# A nanobody on the tail terminator: what the interface asks of each loop

Tail terminator proteins cap the tail tube of tailed phages. The surface considered here poses a mixed chemical problem. Arg17, Lys20 and Arg40 make it basic, Asp38, Glu51 and Glu118 add acidic spots, and Phe25, Trp42 and Trp52 offer aromatic surface. A binder must answer charge with charge while still covering the greasy parts.

The target chain is: MITYPAWWRGGSPDAERTVKDLFTFAENTAAAGLSGVDVRSWLPTPKAAGEWLDQGNGYLRVYRVGGQINRDRRPWVDQTRIQIAAWCANRDDSWDLIEYVREMLWAFEDGGTVHRSETTRSGLNTTFIKVQGELLGPQLIPEQILDDKLVPVTFEIHTDRPKSLPDYRELLELDR

The binder is a nanobody, numbered sequentially along its chain rather than by an antibody scheme. The starting sequence is: EVQLVESGGGLVQAGGSLRLSCVASGITLRYYSIAWYRQPPGNERDWVATITRVGTVYADSVKGRFTVSRDNAKNTLYLQMNSLEPEDTATYYCWDEDDRIWGQGTLVTVSS

Predicted complex (target, then binder):
Amino acid sequence: MITYPAWWRGGSPDAERTVKDLFTFAENTAAAGLSGVDVRSWLPTPKAAGEWLDQGNGYLRVYRVGGQINRDRRPWVDQTRIQIAAWCANRDDSWDLIEYVREMLWAFEDGGTVHRSETTRSGLNTTFIKVQGELLGPQLIPEQILDDKLVPVTFEIHTDRPKSLPDYRELLELDR
Amino acid sequence: EVQLVESGGGLVQAGGSLRLSCVASGITLRYYSIAWYRQPPGNERDWVATITRVGTVYADSVKGRFTVSRDNAKNTLYLQMNSLEPEDTATYYCWDEDDRIWGQGTLVTVSS
Repeated sequence: MITYPAWWRGGSPDAERTVKDLFTFAENTAAAGLSGVDVRSWLPTPKAAGEWLDQGNGYLRVYRVGGQINRDRRPWVDQTRIQIAAWCANRDDSWDLIEYVREMLWAFEDGGTVHRSETTRSGLNTTFIKVQGELLGPQLIPEQILDDKLVPVTFEIHTDRPKSLPDYRELLELDR
Repeated sequence: EVQLVESGGGLVQAGGSLRLSCVASGITLRYYSIAWYRQPPGNERDWVATITRVGTVYADSVKGRFTVSRDNAKNTLYLQMNSLEPEDTATYYCWDEDDRIWGQGTLVTVSS
């Protein structure tokens, strides 16, 4: 088990977890009416996926594919790159589901609050995000060996460093 | 931090029933997909069932005999195992696929 100093309160918000909460935690409107969709960071085994898809259900796979902190802006902005992929029993359902994701994410173009299912390390129950762009529109993943039913999209999603974080420069005594 | 702790395993006669528990901390089970796996002696772990936010799925070998449920107030996942067979003998684990966390496992032995 990894342990940290008692004064550690985290850093930039976890954008991957925040996007998963947007589509799973019922305090968020986009999640409250969404059913038949299992949202996760890892696709299940083929056996488990087959059973789920046979019920007429689908998946959203959410994971961070990159990004960097922009330190030229204040507060410091984490410019994350998040892939969301829809996987349903057929192509048309996958494209419909990913279009839902695209429309709900673009609603955050001017920023908005996502309710978090767990309190963050910095003690917050919400995360503010701003969708800056669609870096790569819906496409088939070239590495998939199964049907053309997995449809990803990639977004640039910005988060702000929480203002409530301690002064780590002071805690590390760097100005002595 | 995420922890999963299984309990409720033991020795049971063929045809009997047993209920396993998986207590979670560090996550709210209602919003996560958690799976039950089992590892028979000398074999690989095999998928048993998954509970998601919106439904459940079962392996063919356990359909109709096993039921997954959860108690959101206790943040606990259950596996109700009925009509047990000697082939169900295994160490049973709960698995958080997103965090890639296994529980410690609980042993179930079904005697003929």

In the starting model, the binder's CDR3 acids, Glu97, Asp98 and Asp99, paired with the target's Arg40, Lys20 and Arg17 respectively. Its CDR1 Tyr31 covered Phe25 and Ser117, and its CDR2 lay near Trp52. All structures and binding changes described here were computed with a structure prediction model; none was measured in the lab.

## 1. Arg30Glu, Thr52Asn and Val57Ala

Under the Arg30Glu, Thr52Asn and Val57Ala variant, interaction with the target was predicted to be favoured, and all three changes were carried forward. Residue 30, in CDR1, had no steady target contact before or after. In CDR2, Asn52 kept Thr52's packing on Asp38 and Trp52 and added a hydrogen bond to Asp38, while Ala57 kept only faint contact where Val57 had packed on Glu51 and Trp52. The new polar contact may have helped, but the three changes were not separated.

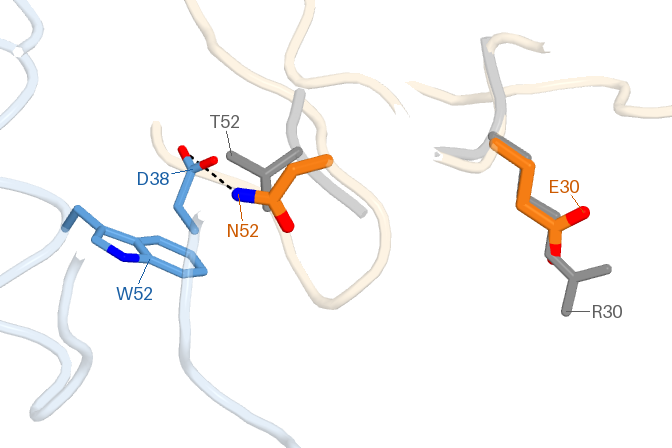
Close-up of Thr52Asn and Arg30Glu, with the old side chains gray, the new ones orange, and target residues Asp38 and Trp52 blue. These views use one predicted model apiece and draw its polar contacts as dashes; the text goes by what most predictions agree on, which may be fewer bonds.

## 2. Arg53Ala

It was Arg53Ala, in CDR2, that was evaluated next, and the resulting binder was predicted to be much looser than the parent sequence, which stayed in place. Arg53 had packed on the target's Thr24 and hydrogen-bonded through its side chain to the backbone of Thr24 and Leu34. Alanine can make neither hydrogen bond, which probably explains why the model no longer placed the binder with confidence.

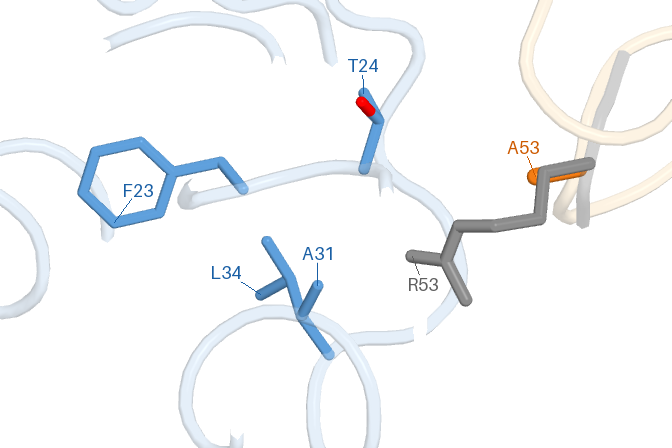
Close-up of Arg53Ala, laid onto the earlier design's pose, with target residues Phe23, Thr24, Ala31 and Leu34.

## 3. Ser33Asn, Ala57Tyr and Arg100Lys

When Ser33Asn, Ala57Tyr and Arg100Lys went into the binder together, predicted affinity for the target fell sharply, and none was kept. Ser33, in CDR1, had hydrogen-bonded to Asp38 and Arg40; Ala57 had only grazed the target; Arg100, in CDR3, had packed on Trp42. The variant gave no dependable binding arrangement. Added bulk at 33 and 57 may have crowded the interface, but the blame cannot be divided.

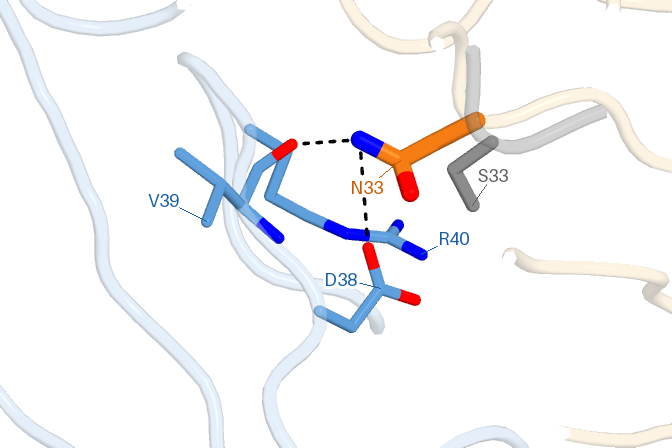
Close-up of Ser33Asn, with target residues Asp38, Val39 and Arg40.

## 4. Tyr31Lys

Under the Tyr31Lys variant, interaction with the target was predicted to be strongly disfavoured, so Tyr31 remained. This CDR1 residue had packed on the target's Phe25 and Ser117. Lysine brings a charge but no aromatic ring, a poor match for Phe25 and a likely reason that the modelled complex lost its definition.

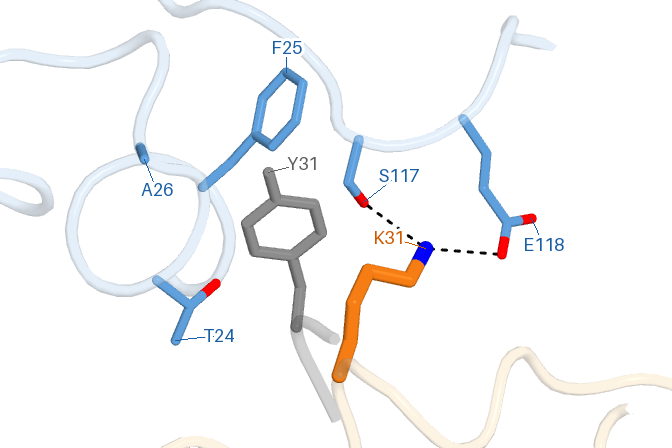
Close-up of Tyr31Lys, with target residues Thr24, Phe25, Ala26, Ser117 and Glu118.

## 5. Ile27Pro, Arg53Gly and Asp99Pro

It was Ile27Pro, Arg53Gly and Asp99Pro, taken together, that were evaluated, and the resulting binder was predicted to be far looser than the parent sequence, which was retained. Ile27, in CDR1, had only brushed Glu118. Arg53 had held the backbone of Thr24 and Leu34, and Asp99, in CDR3, had formed a salt bridge with Arg17. Losing both sets of polar contacts could account for the unreliable placement, though the variant does not show which loss mattered most.

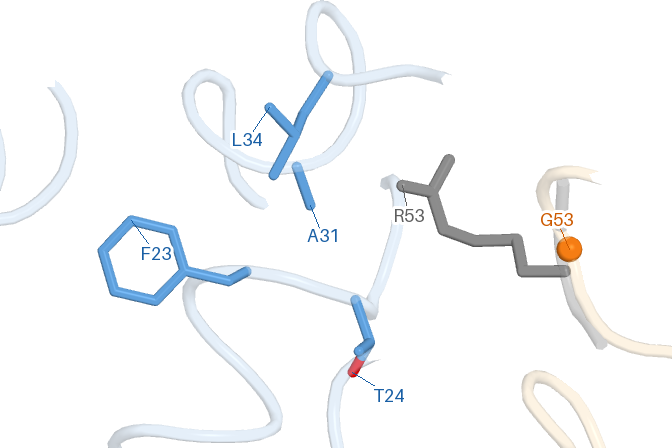
Close-up of Arg53Gly, laid onto the earlier design's pose, with target residues Phe23, Thr24, Ala31 and Leu34.

## 6. Thr56Ser

When Thr56Ser was put into CDR2, predicted affinity for the target held about level, and the parent sequence was left as it was. The contact here was a hydrogen bond from the binder's own backbone to the target's Gln55, and it was present before and after. Because the side chain does not make that bond, a small swap such as this would be expected to matter little.

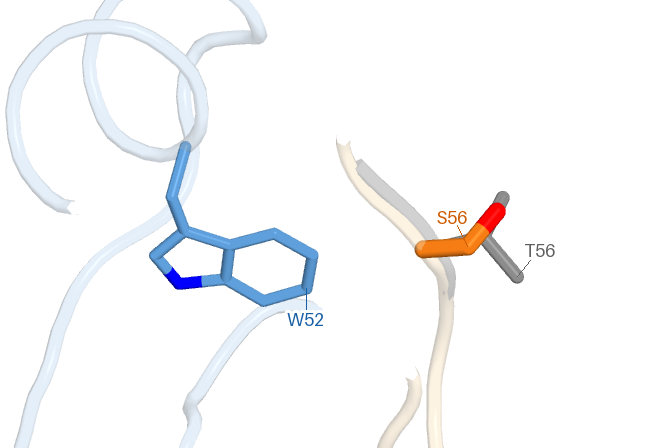
Close-up of Thr56Ser, with target residue Trp52.

## 7. Arg100Trp

Under the Arg100Trp variant, interaction with the target was predicted to be strongly disfavoured, and Arg100 stayed. This CDR3 arginine had packed on the target's Trp42. Tryptophan could in principle pack against another aromatic residue, yet the model found no trustworthy pose. The contacts do not explain why.

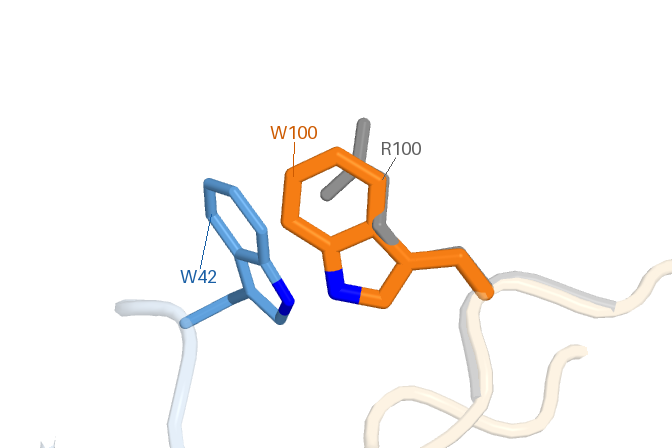
Close-up of Arg100Trp, laid onto the earlier design's pose, with target residue Trp42.

## 8. Asp98Lys

It was Asp98Lys, in CDR3, that was evaluated, and the resulting binder was predicted to be much looser than the parent sequence; the change was dropped. Asp98 had formed a salt bridge with Lys20, packed on Lys20 and Arg40, and hydrogen-bonded to the backbone of Ser41. Lysine puts a positive charge beside two others, and that repulsion probably contributed to the loss of a well-defined complex.

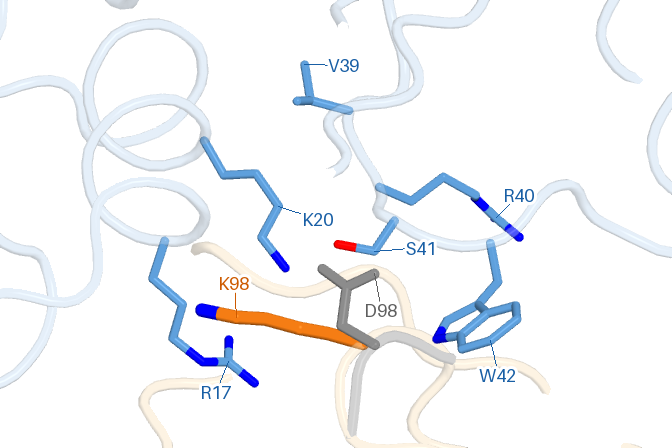
Close-up of Asp98Lys, laid onto the earlier design's pose, with target residues Arg17, Lys20, Val39, Arg40, Ser41 and Trp42.

## 9. Arg100Asn

When Arg100Asn was put into the binder, predicted affinity for the target fell, plainly though not drastically, and arginine was kept. Asn100 made no lasting contact with the target, whereas Arg100 had packed on Trp42. The shorter side chain probably covers too little of that tryptophan.

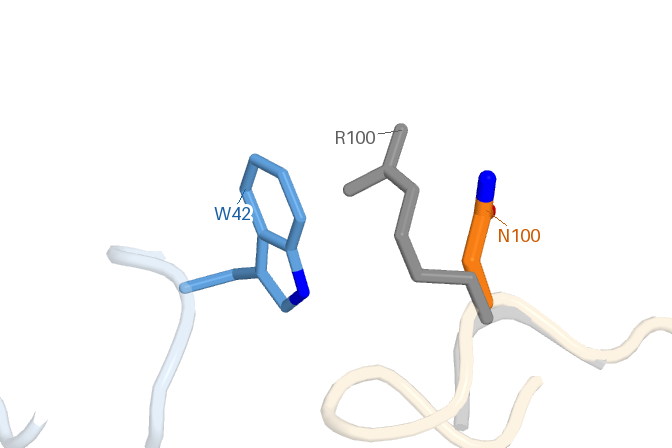
Close-up of Arg100Asn, with target residue Trp42.

## 10. Tyr31Trp

Under the Tyr31Trp variant, interaction with the target was predicted to be strongly favoured, and Trp31 joined the parent sequence. Tyr31 had packed on Phe25 and Ser117; Trp31 kept both and reached Thr24 and Ala26 as well. The larger aromatic surface is the likely source of the gain.

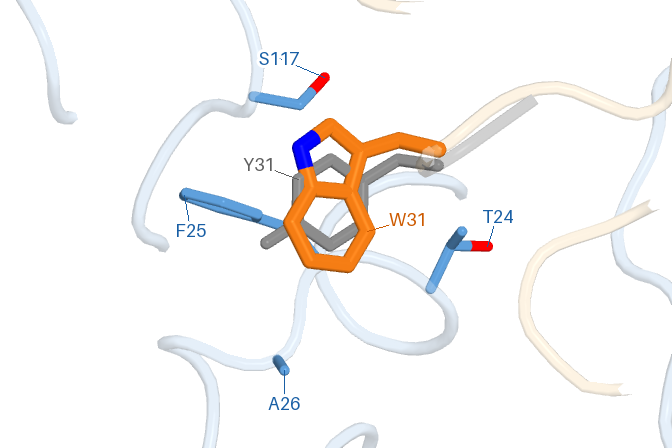
Close-up of Tyr31Trp, with target residues Thr24, Phe25, Ala26 and Ser117.

## 11. Asp98Phe

It was Asp98Phe that was evaluated, and the resulting binder was predicted to be far looser than the parent sequence, so Asp98 stayed. Phe98 gave up the salt bridge with Lys20 but packed on Glu16, Arg17, Lys20, Arg40 and Ser41, with a backbone hydrogen bond to Ser41. Elsewhere, Trp31 lost its packing on Thr24, and the binder's Asp46 lost a salt bridge with Lys47. Lost charge pairing may have contributed, but the contacts do not account for so large a fall.

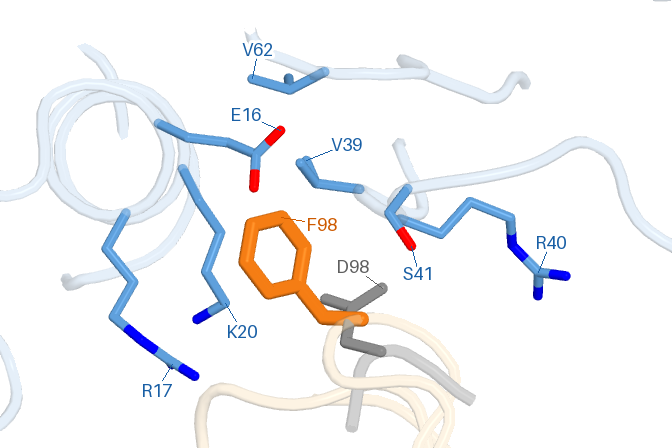
Close-up of Asp98Phe, with target residues Glu16, Arg17, Lys20, Val39, Arg40, Ser41 and Val62.

## 12. Trp31Phe

When Trp31Phe was put into the binder, predicted affinity for the target dropped sharply, and Trp31 was retained. Phe31 still packed on Phe25 and Ser117 but no longer on Thr24 or Ala26, and Arg53 lost its hydrogen bond to the backbone of Ala31. The smaller ring probably leaves part of this surface uncovered.

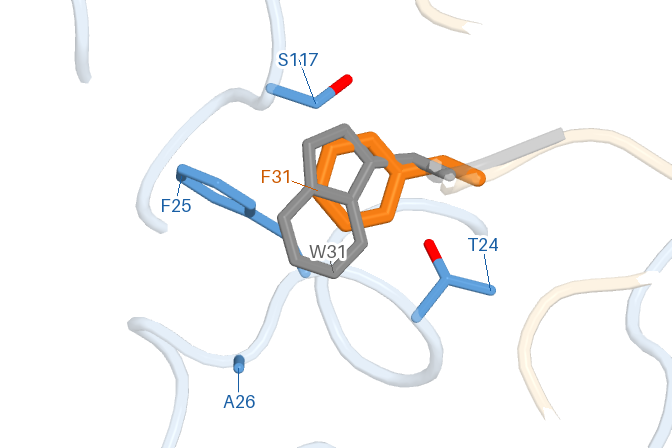
Close-up of Trp31Phe, with target residues Thr24, Phe25, Ala26 and Ser117.

## 13. Asp98Trp

Under the Asp98Trp variant, interaction with the target was predicted to be favoured, and Trp98 was carried forward. The salt bridge with Lys20 disappeared, but Trp98 packed on Glu16, Arg17, Lys20, Arg40, Ser41 and Val62 and made a backbone hydrogen bond to Ser41. Tyr32 gained a hydrogen bond to Glu118, while Thr28 lost one to the same residue. Tryptophan's broad surface may repay the lost charge pair, although its contacts resemble those of Phe98 too closely to explain fully why the two fared so differently.

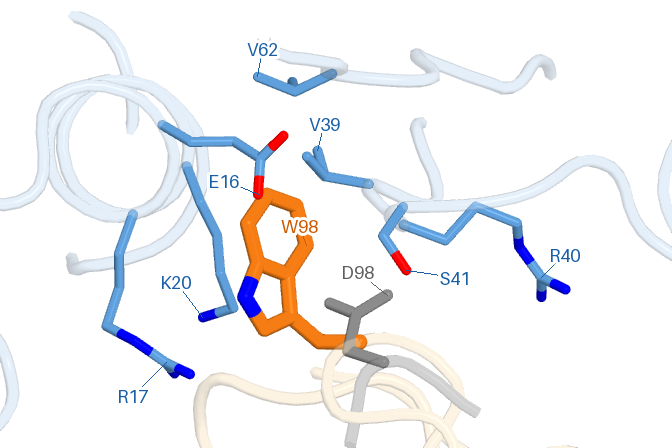
Close-up of Asp98Trp, with target residues Glu16, Arg17, Lys20, Val39, Arg40, Ser41 and Val62.

## 14. Asp99Ile

It was Asp99Ile that was evaluated, and the resulting binder was predicted to be much looser than the parent sequence, which did not change. Asp99 had formed a salt bridge with the target's Arg17. Isoleucine carries no charge to pair with that arginine, a probable reason that the complex could not be modelled with confidence.

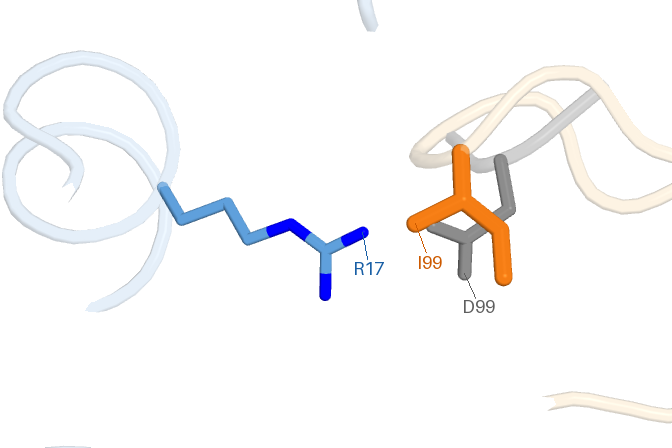
Close-up of Asp99Ile, with target residue Arg17.

## 15. Val54Gln

When Val54Gln was put into CDR2, predicted affinity for the target fell steeply, and valine was kept. Val54 had packed on Ser35, Gly36 and Trp52. Glutamine is longer and polar, so it probably suits this close, partly greasy contact poorly; no convincing placement emerged.

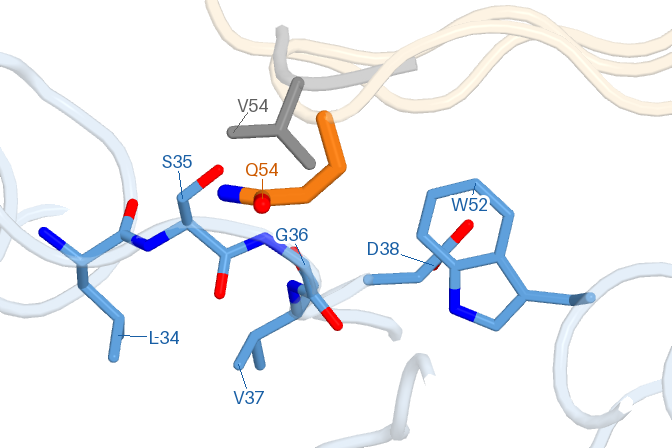
Close-up of Val54Gln, laid onto the earlier design's pose, with target residues Leu34, Ser35, Gly36, Val37, Asp38 and Trp52.

## 16. Gly26Arg, Arg53Phe and Thr56Val

Under the Gly26Arg, Arg53Phe and Thr56Val variant, interaction with the target was predicted to be strongly disfavoured, and all three changes were set aside. Gly26, in CDR1, had barely met Glu118, and Thr56 had used its backbone to bond Gln55. Arg53 had hydrogen-bonded to the backbone of Thr24, Ala31 and Leu34, which phenylalanine's side chain cannot do. That loss is a plausible cause of the uncertain pose, but not an isolated one.

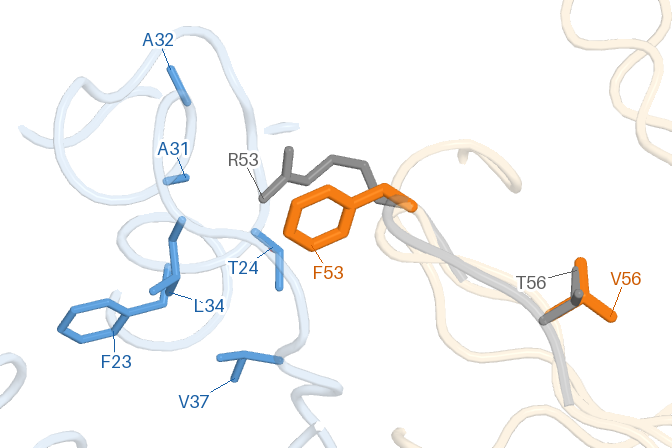
Close-up of Arg53Phe and Thr56Val, laid onto the earlier design's pose, with target residues Phe23, Thr24, Ala31, Ala32, Leu34 and Val37.

## 17. Glu97Leu

It was Glu97Leu, in CDR3, that was evaluated, and the resulting binder was predicted to be far looser than the parent sequence, where Glu97 remained. Glu97 had packed on Arg40, formed a salt bridge with it, and made a backbone hydrogen bond to Ser41. Leucine cannot answer Arg40's charge, which likely weakened the hold here; the model gave no settled arrangement.

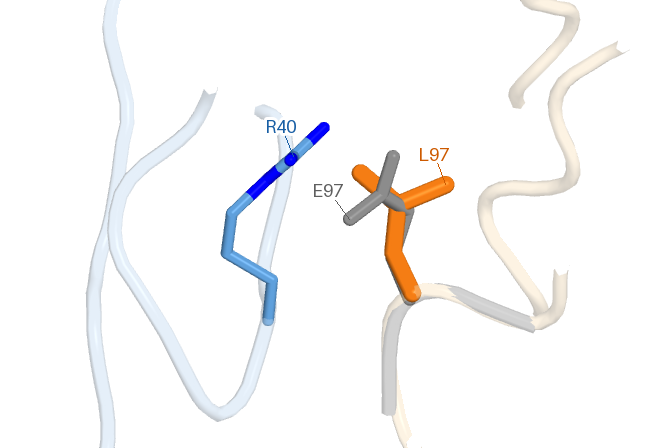
Close-up of Glu97Leu, laid onto the earlier design's pose, with target residue Arg40.

## 18. Arg53Val

When Arg53Val was put into the binder, predicted affinity for the target fell sharply, and the parent sequence stood. Arg53's side chain had hydrogen-bonded to the backbone of Thr24, Ala31 and Leu34. Valine has no polar group with which to replace those bonds, the likely reason that confidence in the complex was lost.

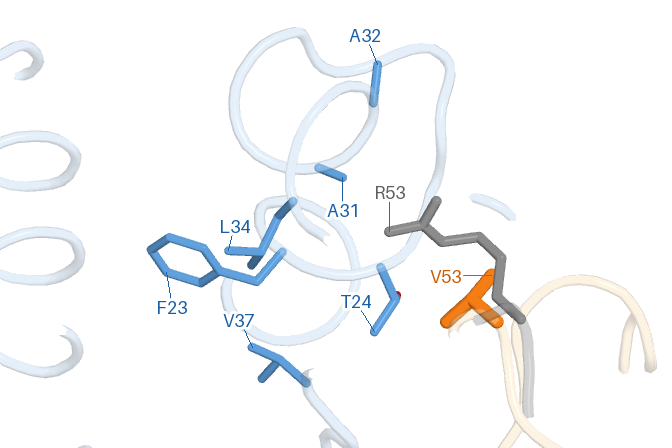
Close-up of Arg53Val, laid onto the earlier design's pose, with target residues Phe23, Thr24, Ala31, Ala32, Leu34 and Val37.

## What this target wants from a binder

The best design overall was the Asp98Trp variant, which also carried Arg30Glu, Thr52Asn, Val57Ala and Tyr31Trp. It was predicted to bind far better than the starting design. Its sequence is: EVQLVESGGGLVQAGGSLRLSCVASGITLEWYSIAWYRQPPGNERDWVATINRVGTAYADSVKGRFTVSRDNAKNTLYLQMNSLEPEDTATYYCWDEWDRIWGQGTLVTVSS

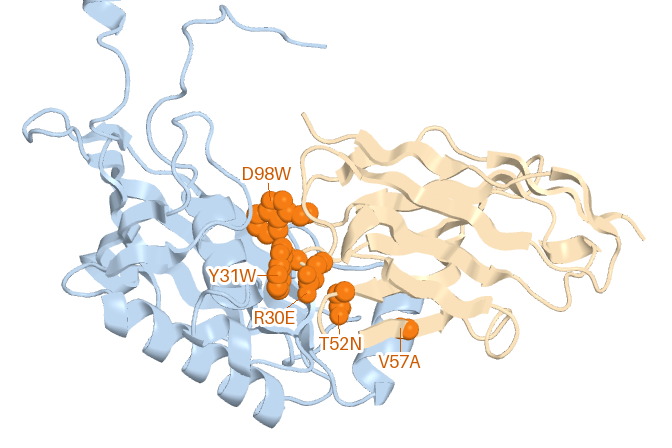
The whole final complex, with the target pale blue, the binder pale orange, and the side chains that differ from the start shown as orange spheres.

The predictions favor a binder that puts tryptophan at position 31, against Phe25, Ala26 and Ser117. Tyrosine and phenylalanine covered less there, and lysine failed. Position 98 favors tryptophan over the original aspartate, but not aromatics in general, since phenylalanine did badly; lysine is also best avoided beside Lys20 and Arg40.

Acids should stay at 97 and 99 to pair with Arg40 and Arg17. Position 53 needs arginine, whose side chain reaches the backbone of Thr24, Ala31 and Leu34: alanine and valine each failed alone, and glycine and phenylalanine failed in combinations. Position 54 favors compact, nonpolar valine near Trp52 over glutamine.

At 100, arginine over Trp42 outdid asparagine and tryptophan, while lysine was tried only in a losing combination. Position 56 tolerates serine, consistent with a contact made by the backbone. The case for asparagine at 52, near Asp38, is weaker because it arrived with two other changes, and the case for keeping serine at 33 rests likewise on a combined variant. Above all, the predictions favor matching the target's charges at 97 and 99 and saving broad aromatic surface for 31 and 98.